# Antibody variants against an Asgard MoaD/ThiS family protein

The target is a MoaD/ThiS family protein from the Asgard group of archaea. The site considered here spans β-strands, a neighbouring helical surface and adjoining loops.

Target sequence: MAQVLVKFFATIREVTGVKSIELEVGNIRELLKLLVQTYGNKFKDTVLDNDTGELKQFFSCMINGKRIELLEGYDTVLKDNDAVALFPPVGGG

Starting antibody Fv: VH: QVQLQQSGPRLVRPSQTLSLTCAISGDSVSSSNVAWSWIRQSPSRGLEWLGRTYYLSRWHNDYAVSVKSRITVNPDTSRNQFTLQLNSVTPEDTALYYCARGRGRISISRFDYWGQGTLVTVSS VL: QSALTQPASVSGSPGQSITISCTGTSSVIGYGIVLTWYQQHPDKAPKVLLYYIIYRASGVSSRFSGSKSGNTASLTISGLQAEDQADYHCSSAAGEYTVVFGGGTKLTVL

This is the structural model for those sequences.
């Protein structure tokens, strides 16, 4: 478990109603589950692939500016003070 | 193992300052990812968060609106403790006072360690 | 009066399930992710049961579960036991820099 800052951009921010939140989570997969539980189907249907529970195509997740695809993906272990950013597809700001 | 030990007077006269100390063992008052809070409990108001201190690049304080004009929470790194000062007390400040460690700094998710509690009576 | 409203008391028999509610405004609960439940036995400090609405603290029985719908969070205790007789408190972040508690609920096990 790590204390991280989660940043929401563009249409994702509109769904959550906040620019960022401080959370304690262990990895990205757990983070996404917590966000669905908190923000409901609006977040799930906008941001996630319903079959996998992972990000929709062209949505991005970065940890400290590095794409999770270059790390261990959704199972990347988070560390204290990590910055996690969620971006919508191109043109979302 | 983290332990919080409270000390301070149990009887305070109206208009005086209530002062309590919380000594920390098993953790540091300047530890990252935690904040140090004072919380009080009374039959009429239940649990009431009063304020906190925490270290993030520098010392920060946040206080409940209801007491903001009268409260100070200070860290003491040399003694590994933090204090509560509540000025100009009235009988409405009579309560069981707790110190507590909170997980998180700005968004405290939970208070995972609590002091033993100090029942403070404000009376003439 | 607390910004989070809980029933003053609830009761149940051993083996039953009971639910304790915690209701606030959208700014306190609706968009917030920080919602925590505490159990408090007489003459003791509160103990964390659940945080982030649904996560159980270490060592807490799976009989305790949490949920949220709109502006109401719920703590459910299944398979009620005598030791569950206690006060239960919810808390949430009221804005970025403050914490609020509900008024508390006394659970009696009959």

The prefixes H: and L: mark the antibody's heavy and light chains, and unprefixed residues belong to the target. Numbering is sequential along each chain. All structures and effects on binding come from computation, not from experiment. Each variant is built on and compared with the template, the best design so far.

## 1. H:Arg110→Tyr

This mutation replaces a positive charge in CDR-H3 with an aromatic ring. The starting design cannot be placed reliably on the target, so the arginine has no assignable partners. The variant scores below the template and is set aside. Its placement is also uncertain, leaving no contacts to explain the difference.

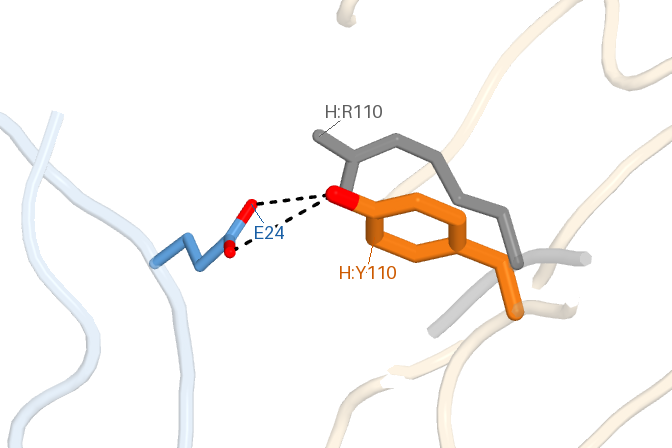
H:Arg110→Tyr near Glu24, with the old side chain in gray, the new one in orange and the target in blue. Each close-up shows one of several predicted models, with close polar atoms joined by dashes; the text follows the consensus of the predictions, so the two can differ.

## 2. H:Asn33→Leu / H:Ser107→His

Two small polar residues, in CDR-H1 and CDR-H3 respectively, are replaced; neither has defined contacts. The pair is predicted to boost binding greatly, and the variant becomes the template.

A defined binding mode now appears. H:Leu33 lies against Gln3 and Asp80, and its backbone hydrogen-bonds to Gln3. H:His107 contacts Ile21 and Glu22 and forms main-chain hydrogen bonds with the latter, suggesting that CDR-H3 pairs with the edge of a target strand. Either mutation, or both, could account for the gain.

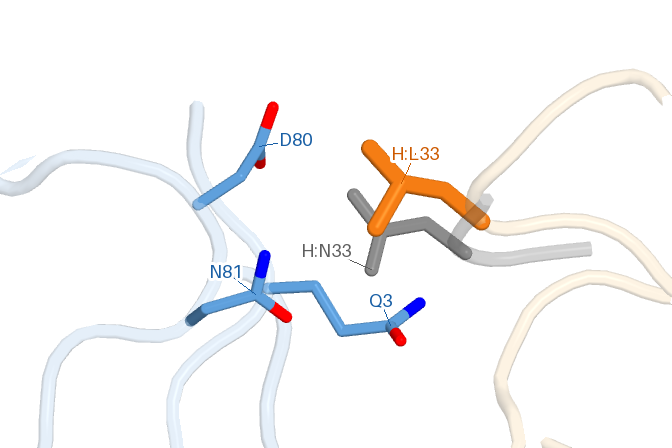
H:Asn33→Leu with target residues Gln3, Asp80 and Asn81.

## 3. H:His107→Thr

The histidine lying on Ile21 and Glu22 gives way to a smaller, β-branched residue. The modelled interface improves, and threonine is carried forward.

It preserves the histidine's contacts, while H:Ile106 gains packing against Leu5. The hydrogen bond from H:Arg105 to Gln3 and the contact of L:Val34 with Ile21 disappear. Threonine favors an extended backbone, which plausibly suits pairing with the strand.

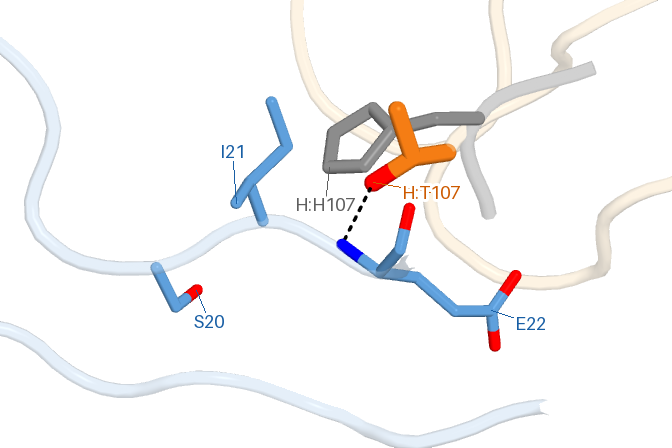
H:His107→Thr beside Ser20, Ile21 and Glu22.

## 4. L:Gly32→Met

A CDR-L1 glycine that only grazes Thr38 becomes methionine. This variant comes out ahead in the prediction and is the next template.

Methionine makes equally little contact, so the benefit may be indirect, perhaps through a less flexible loop backbone. Elsewhere, L:Ile53 settles against Thr38 and H:Arg105 regains its bond to Gln3, although H:Thr107 loses touch with Ile21.

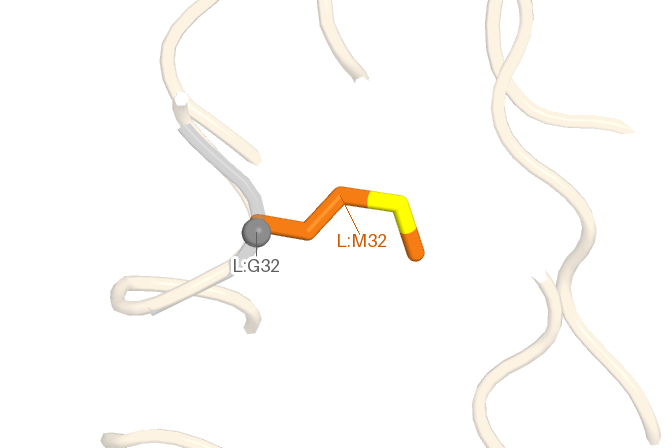
L:Gly32→Met, with no target residue near enough to be drawn.

## 5. H:Thr107→Tyr

Tyrosine replaces the threonine that contacts Glu22 and bonds to its backbone. By the model, the variant is far less likely to bind, so threonine stays.

The tyrosine spreads over Ser20, Ile21 and Glu22 and hydrogen-bonds to Ser20, while L:Glu96 gains a salt bridge to Lys19. However, H:Leu33 loses its bond to Gln3, and H:Arg105 its bonds to Gln3 and Asn81. The large ring may draw the heavy chain away from that end of the site, at a cost the added contacts do not repay.

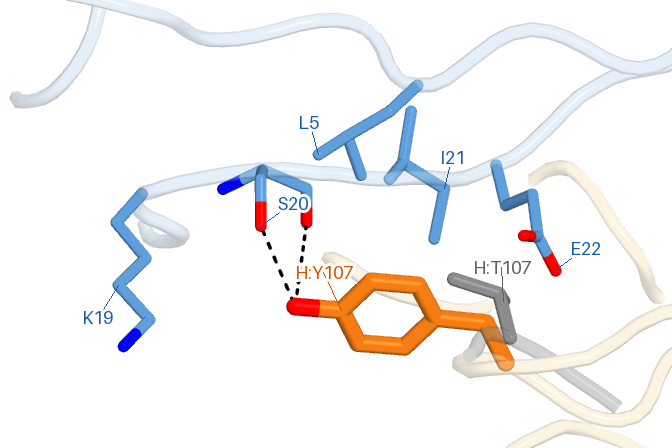
H:Thr107→Tyr with Leu5 and the stretch from Lys19 to Glu22.

## 6. H:Gly104→Lys

A CDR-H3 glycine in marginal contact with Gln3 and Glu22 acquires a long, positive side chain. The modelled interface deteriorates sharply, and the template is retained.

Lysine rests on Glu22 and Leu23 and bonds to the Leu23 backbone, but forms no salt bridge. Hydrogen bonds from H:Arg105 to Gln3 and from L:Tyr52 to Gln37 are lost, as is the L:Ile53 contact with Thr38. Glycine probably leaves room for both chains to seat together.

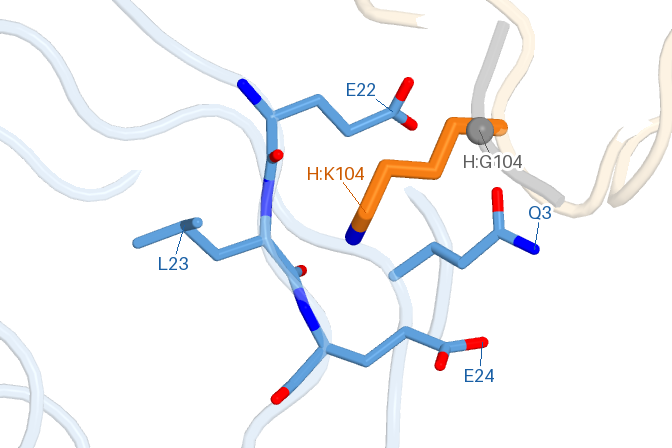
H:Gly104→Lys among Gln3, Glu22, Leu23 and Glu24.

## 7. H:Ile106→Tyr

The isoleucine exchanged here touches Leu5 and Glu22, with a backbone hydrogen bond to the latter. Predicted binding is essentially unchanged, and the template keeps isoleucine.

Tyrosine maintains these contacts and also reaches Ser20. A new salt bridge between L:Glu96 and Lys19 may offset the loss of some heavy-chain contacts with Gln3. This position appears to have room for a ring.

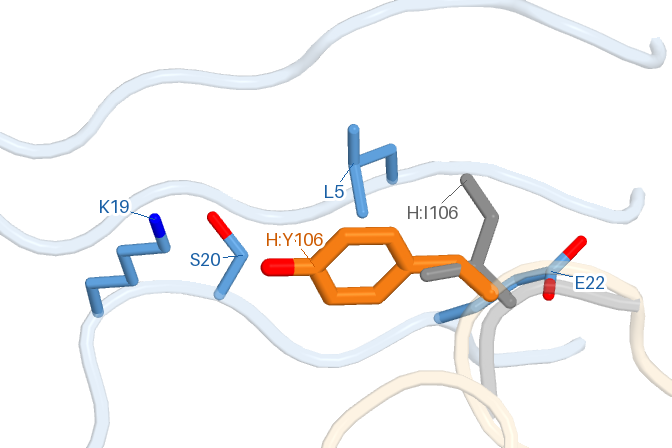
H:Ile106→Tyr with Leu5, Lys19, Ser20 and Glu22.

## 8. H:Arg105→Gln / L:Ile33→Leu / L:Ile54→Thr

In the template, H:Arg105 hydrogen-bonds to Gln3, Asn81 and, through its backbone, Glu22. L:Ile33 in CDR-L1 contacts Ile21, Leu23, Leu34, Leu35 and Thr38, and L:Ile54 in CDR-L2 touches Gln37. The triple variant scores above the template and replaces it.

H:Gln105 keeps only the backbone bond, and L:Leu33 still covers Leu23, Leu34 and Thr38. L:Thr54 adds a hydrogen bond to Gln37, and L:Tyr55 gains one to Glu30. H:Thr107 recovers Ile21, while L:Tyr52 leaves Leu34. Better polar pairing along the helix is a plausible cause, but no mutation is tested alone.

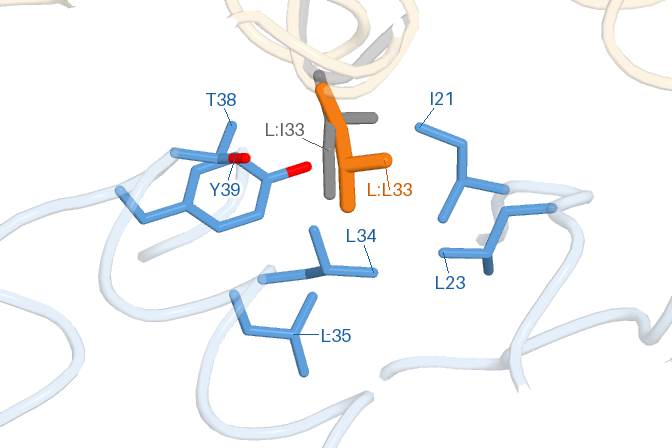
L:Ile33→Leu amid Ile21, Leu23, Leu34, Leu35, Thr38 and Tyr39.

## 9. H:Leu33→Asn / L:Gly30→Lys

The leucine against Gln3 and Asp80 reverts to asparagine, and lysine replaces a CDR-L1 glycine whose backbone bonds to Tyr39. Together they are predicted to diminish binding severely, and neither is kept.

Both positions retain their backbone bonds, and lysine reaches Gly17 and Val18. However, H:Asn33 lacks the Asp80 contact and L:Ile53 parts from Thr38. This fits a useful role for H:Leu33, although replacing the glycine could equally be responsible.

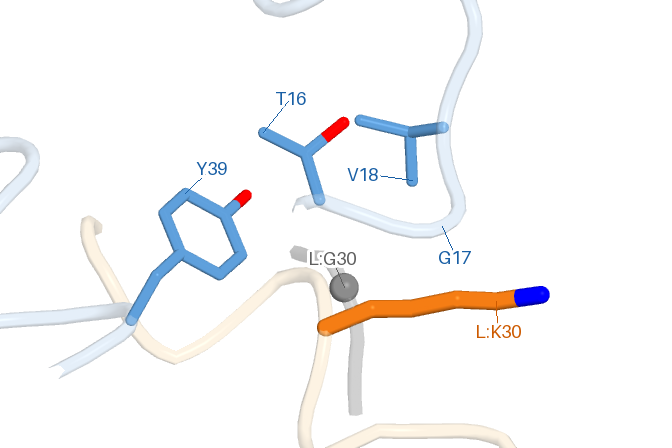
L:Gly30→Lys near Thr16, Gly17, Val18 and Tyr39.

## 10. H:Thr107→Arg / L:Ile53→Asn / L:Tyr55→Leu

H:Thr107 pairs with the strand at Glu22. On the helix, L:Ile53 contacts Gln37 and Thr38, while L:Tyr55 touches Leu34 and bonds to Glu30. With all three replaced, the variant comes out far behind in the prediction and is discarded.

No reliable binding mode remains. Disturbing strand and helix contacts at once may be the cause, but the individual effects cannot be separated.

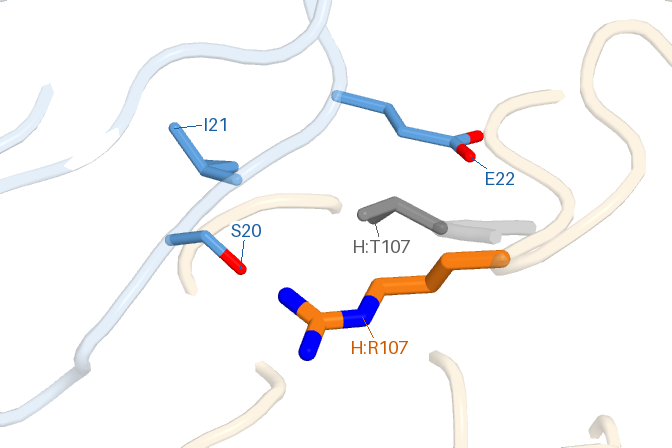
H:Thr107→Arg alongside Ser20, Ile21 and Glu22.

## 11. H:Ile106→Lys / L:Leu33→Phe

Two aliphatic residues change: H:Ile106, on Leu5 and Glu22, and L:Leu33, on Leu23, Leu34 and Thr38. The variant scores far below the template, which stands.

Lysine keeps the isoleucine's partners and adds a bond to Ser20, while phenylalanine trades Leu34 for Ile21. Contacts of H:Thr107 with Ile21, L:Ile53 with Thr38 and L:Tyr55 with Glu30 all vanish. The ring may fit poorly between strand and helix, or the charge may be unfavorable beside Leu5.

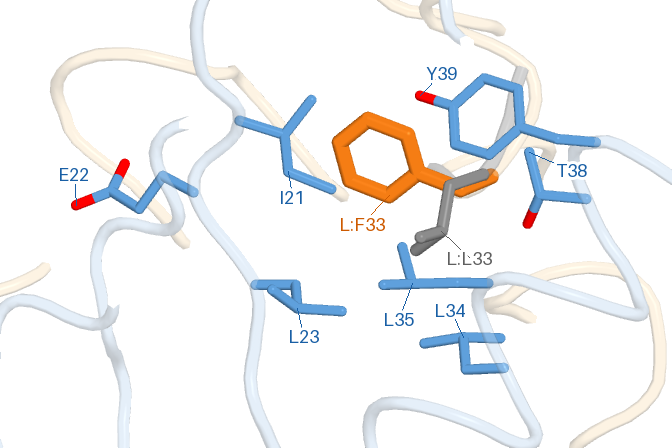
L:Leu33→Phe with target residues including Ile21, Leu23, Leu34 and Thr38.

## 12. H:Thr107→Lys / L:Ile53→Ser

Lysine replaces the threonine on Ile21 and Glu22, and serine the isoleucine on Gln37 and Thr38. The model finds this variant much less likely to bind, and it is dropped.

The antibody can no longer be positioned with confidence. A long, charged residue on the strand, reduced nonpolar surface against the helix, or both could be at fault.

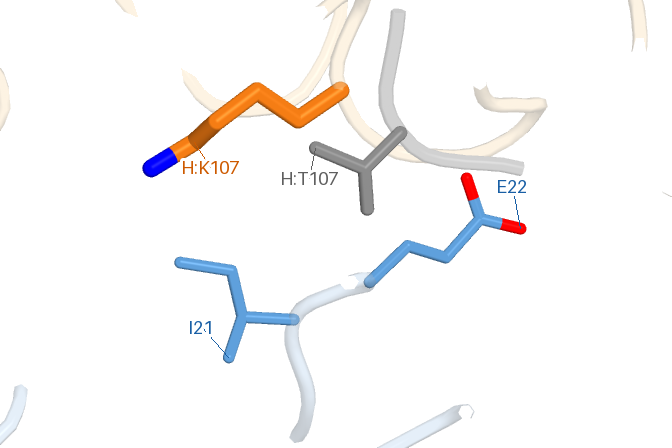
H:Thr107→Lys next to Ile21 and Glu22.

## 13. H:Ile106→Leu

The isoleucine against Leu5 and Glu22 becomes its isomer, which branches one carbon farther out. The mutation is predicted to diminish binding and is not adopted.

Leucine holds Glu22 but misses Leu5. H:Ile108 picks up contacts with Gln3 and Glu22, whereas H:Thr107 loses its packing on the strand and L:Ile53 leaves Thr38. Since tyrosine reaches Leu5 and is tolerated in variant 7, that contact may matter more than side-chain size.

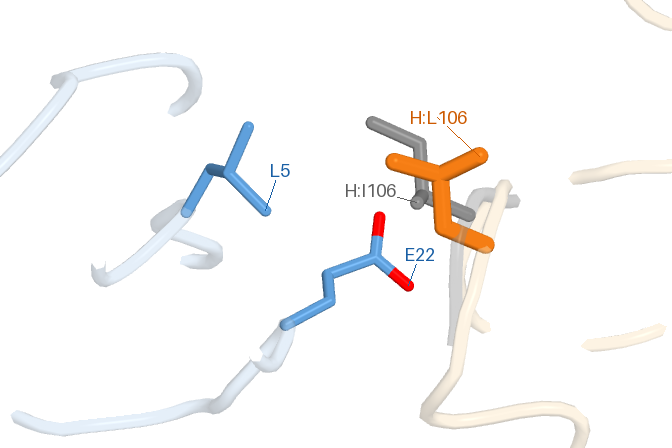
H:Ile106→Leu with Leu5 and Glu22.

## 14. H:Arg110→Thr

In the current template this arginine forms a salt bridge with Glu24. With threonine in its place, the modelled interface deteriorates greatly, so arginine is retained.

The short, neutral side chain finds no stable partner, and the antibody shifts. H:Ile106 and H:Thr107 lose their packing against Glu22, as does L:Tyr52 against Leu23. The salt bridge therefore seems to anchor the surrounding interface, which may also bear on variant 1.

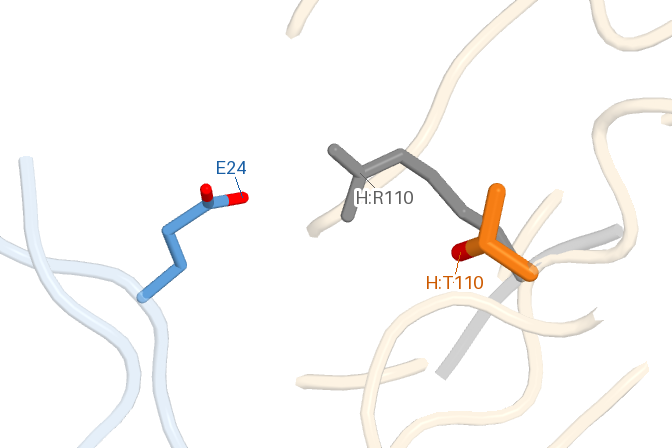
H:Arg110→Thr opposite Glu24.

## 15. H:Arg103→Asn / H:Thr107→Tyr

H:Arg103 also forms a salt bridge with Glu24, while H:Thr107 lies along Ile21 and Glu22. Replacing both leaves the variant far behind in the prediction, and the template is unchanged.

No dependable placement is found. Because H:Tyr107 alone is very unfavorable in variant 5, the cost of removing this arginine remains unknown.

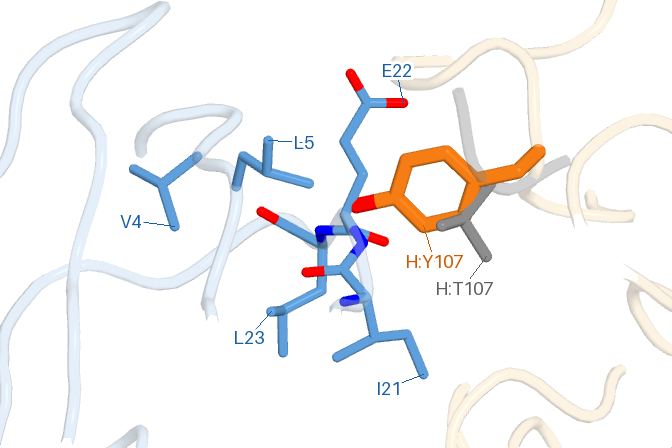
H:Thr107→Tyr, laid onto the template's pose, with Val4, Leu5, Ile21, Glu22 and Leu23.

## The resulting design and the target's preferences

Variant 8 is the best overall, with a confidently modelled interface and predicted binding far above that of the start. It carries H:Leu33, H:Gln105, H:Thr107, L:Met32, L:Leu33 and L:Thr54.

Final sequence: VH: QVQLQQSGPRLVRPSQTLSLTCAISGDSVSSSLVAWSWIRQSPSRGLEWLGRTYYLSRWHNDYAVSVKSRITVNPDTSRNQFTLQLNSVTPEDTALYYCARGRGQITISRFDYWGQGTLVTVSS VL: QSALTQPASVSGSPGQSITISCTGTSSVIGYMLVLTWYQQHPDKAPKVLLYYITYRASGVSSRFSGSKSGNTASLTISGLQAEDQADYHCSSAAGEYTVVFGGGTKLTVL

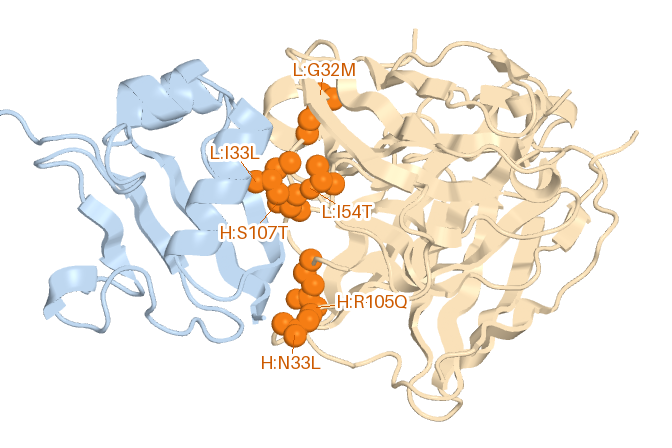
The final complex, with the target in pale blue, the antibody in pale orange and side chains that differ from the start as orange spheres.

The predictions favor a CDR-H3 whose backbone, from H:Gln105 to H:Thr107, hydrogen-bonds to the strand at Glu22. They prefer glycine at H:104, a side chain that reaches Leu5 at H:106 (isoleucine or tyrosine), and compact threonine at H:107. Arginines at H:103 and H:110 pair with Glu24, with direct support for the importance of the latter.

Around this core, on evidence from combined mutations, the favored design places leucine at H:33 against Gln3 and Asp80, and aliphatic residues at L:33 and L:53 against the helix. L:Thr54 and L:Tyr55 hydrogen-bond to Gln37 and Glu30. Methionine at L:32, tested alone, appears to help indirectly.

The predictions disfavor lysine at H:104, leucine at H:106, tyrosine at H:107 and loss of H:Arg110. Long, positive residues at H:107, polar residues at L:53 and phenylalanine at L:33 are suspect, although never tested alone. Larger side chains that gain local contacts while loosening others tend to rank lower than residues that let the antibody engage strand and helix together.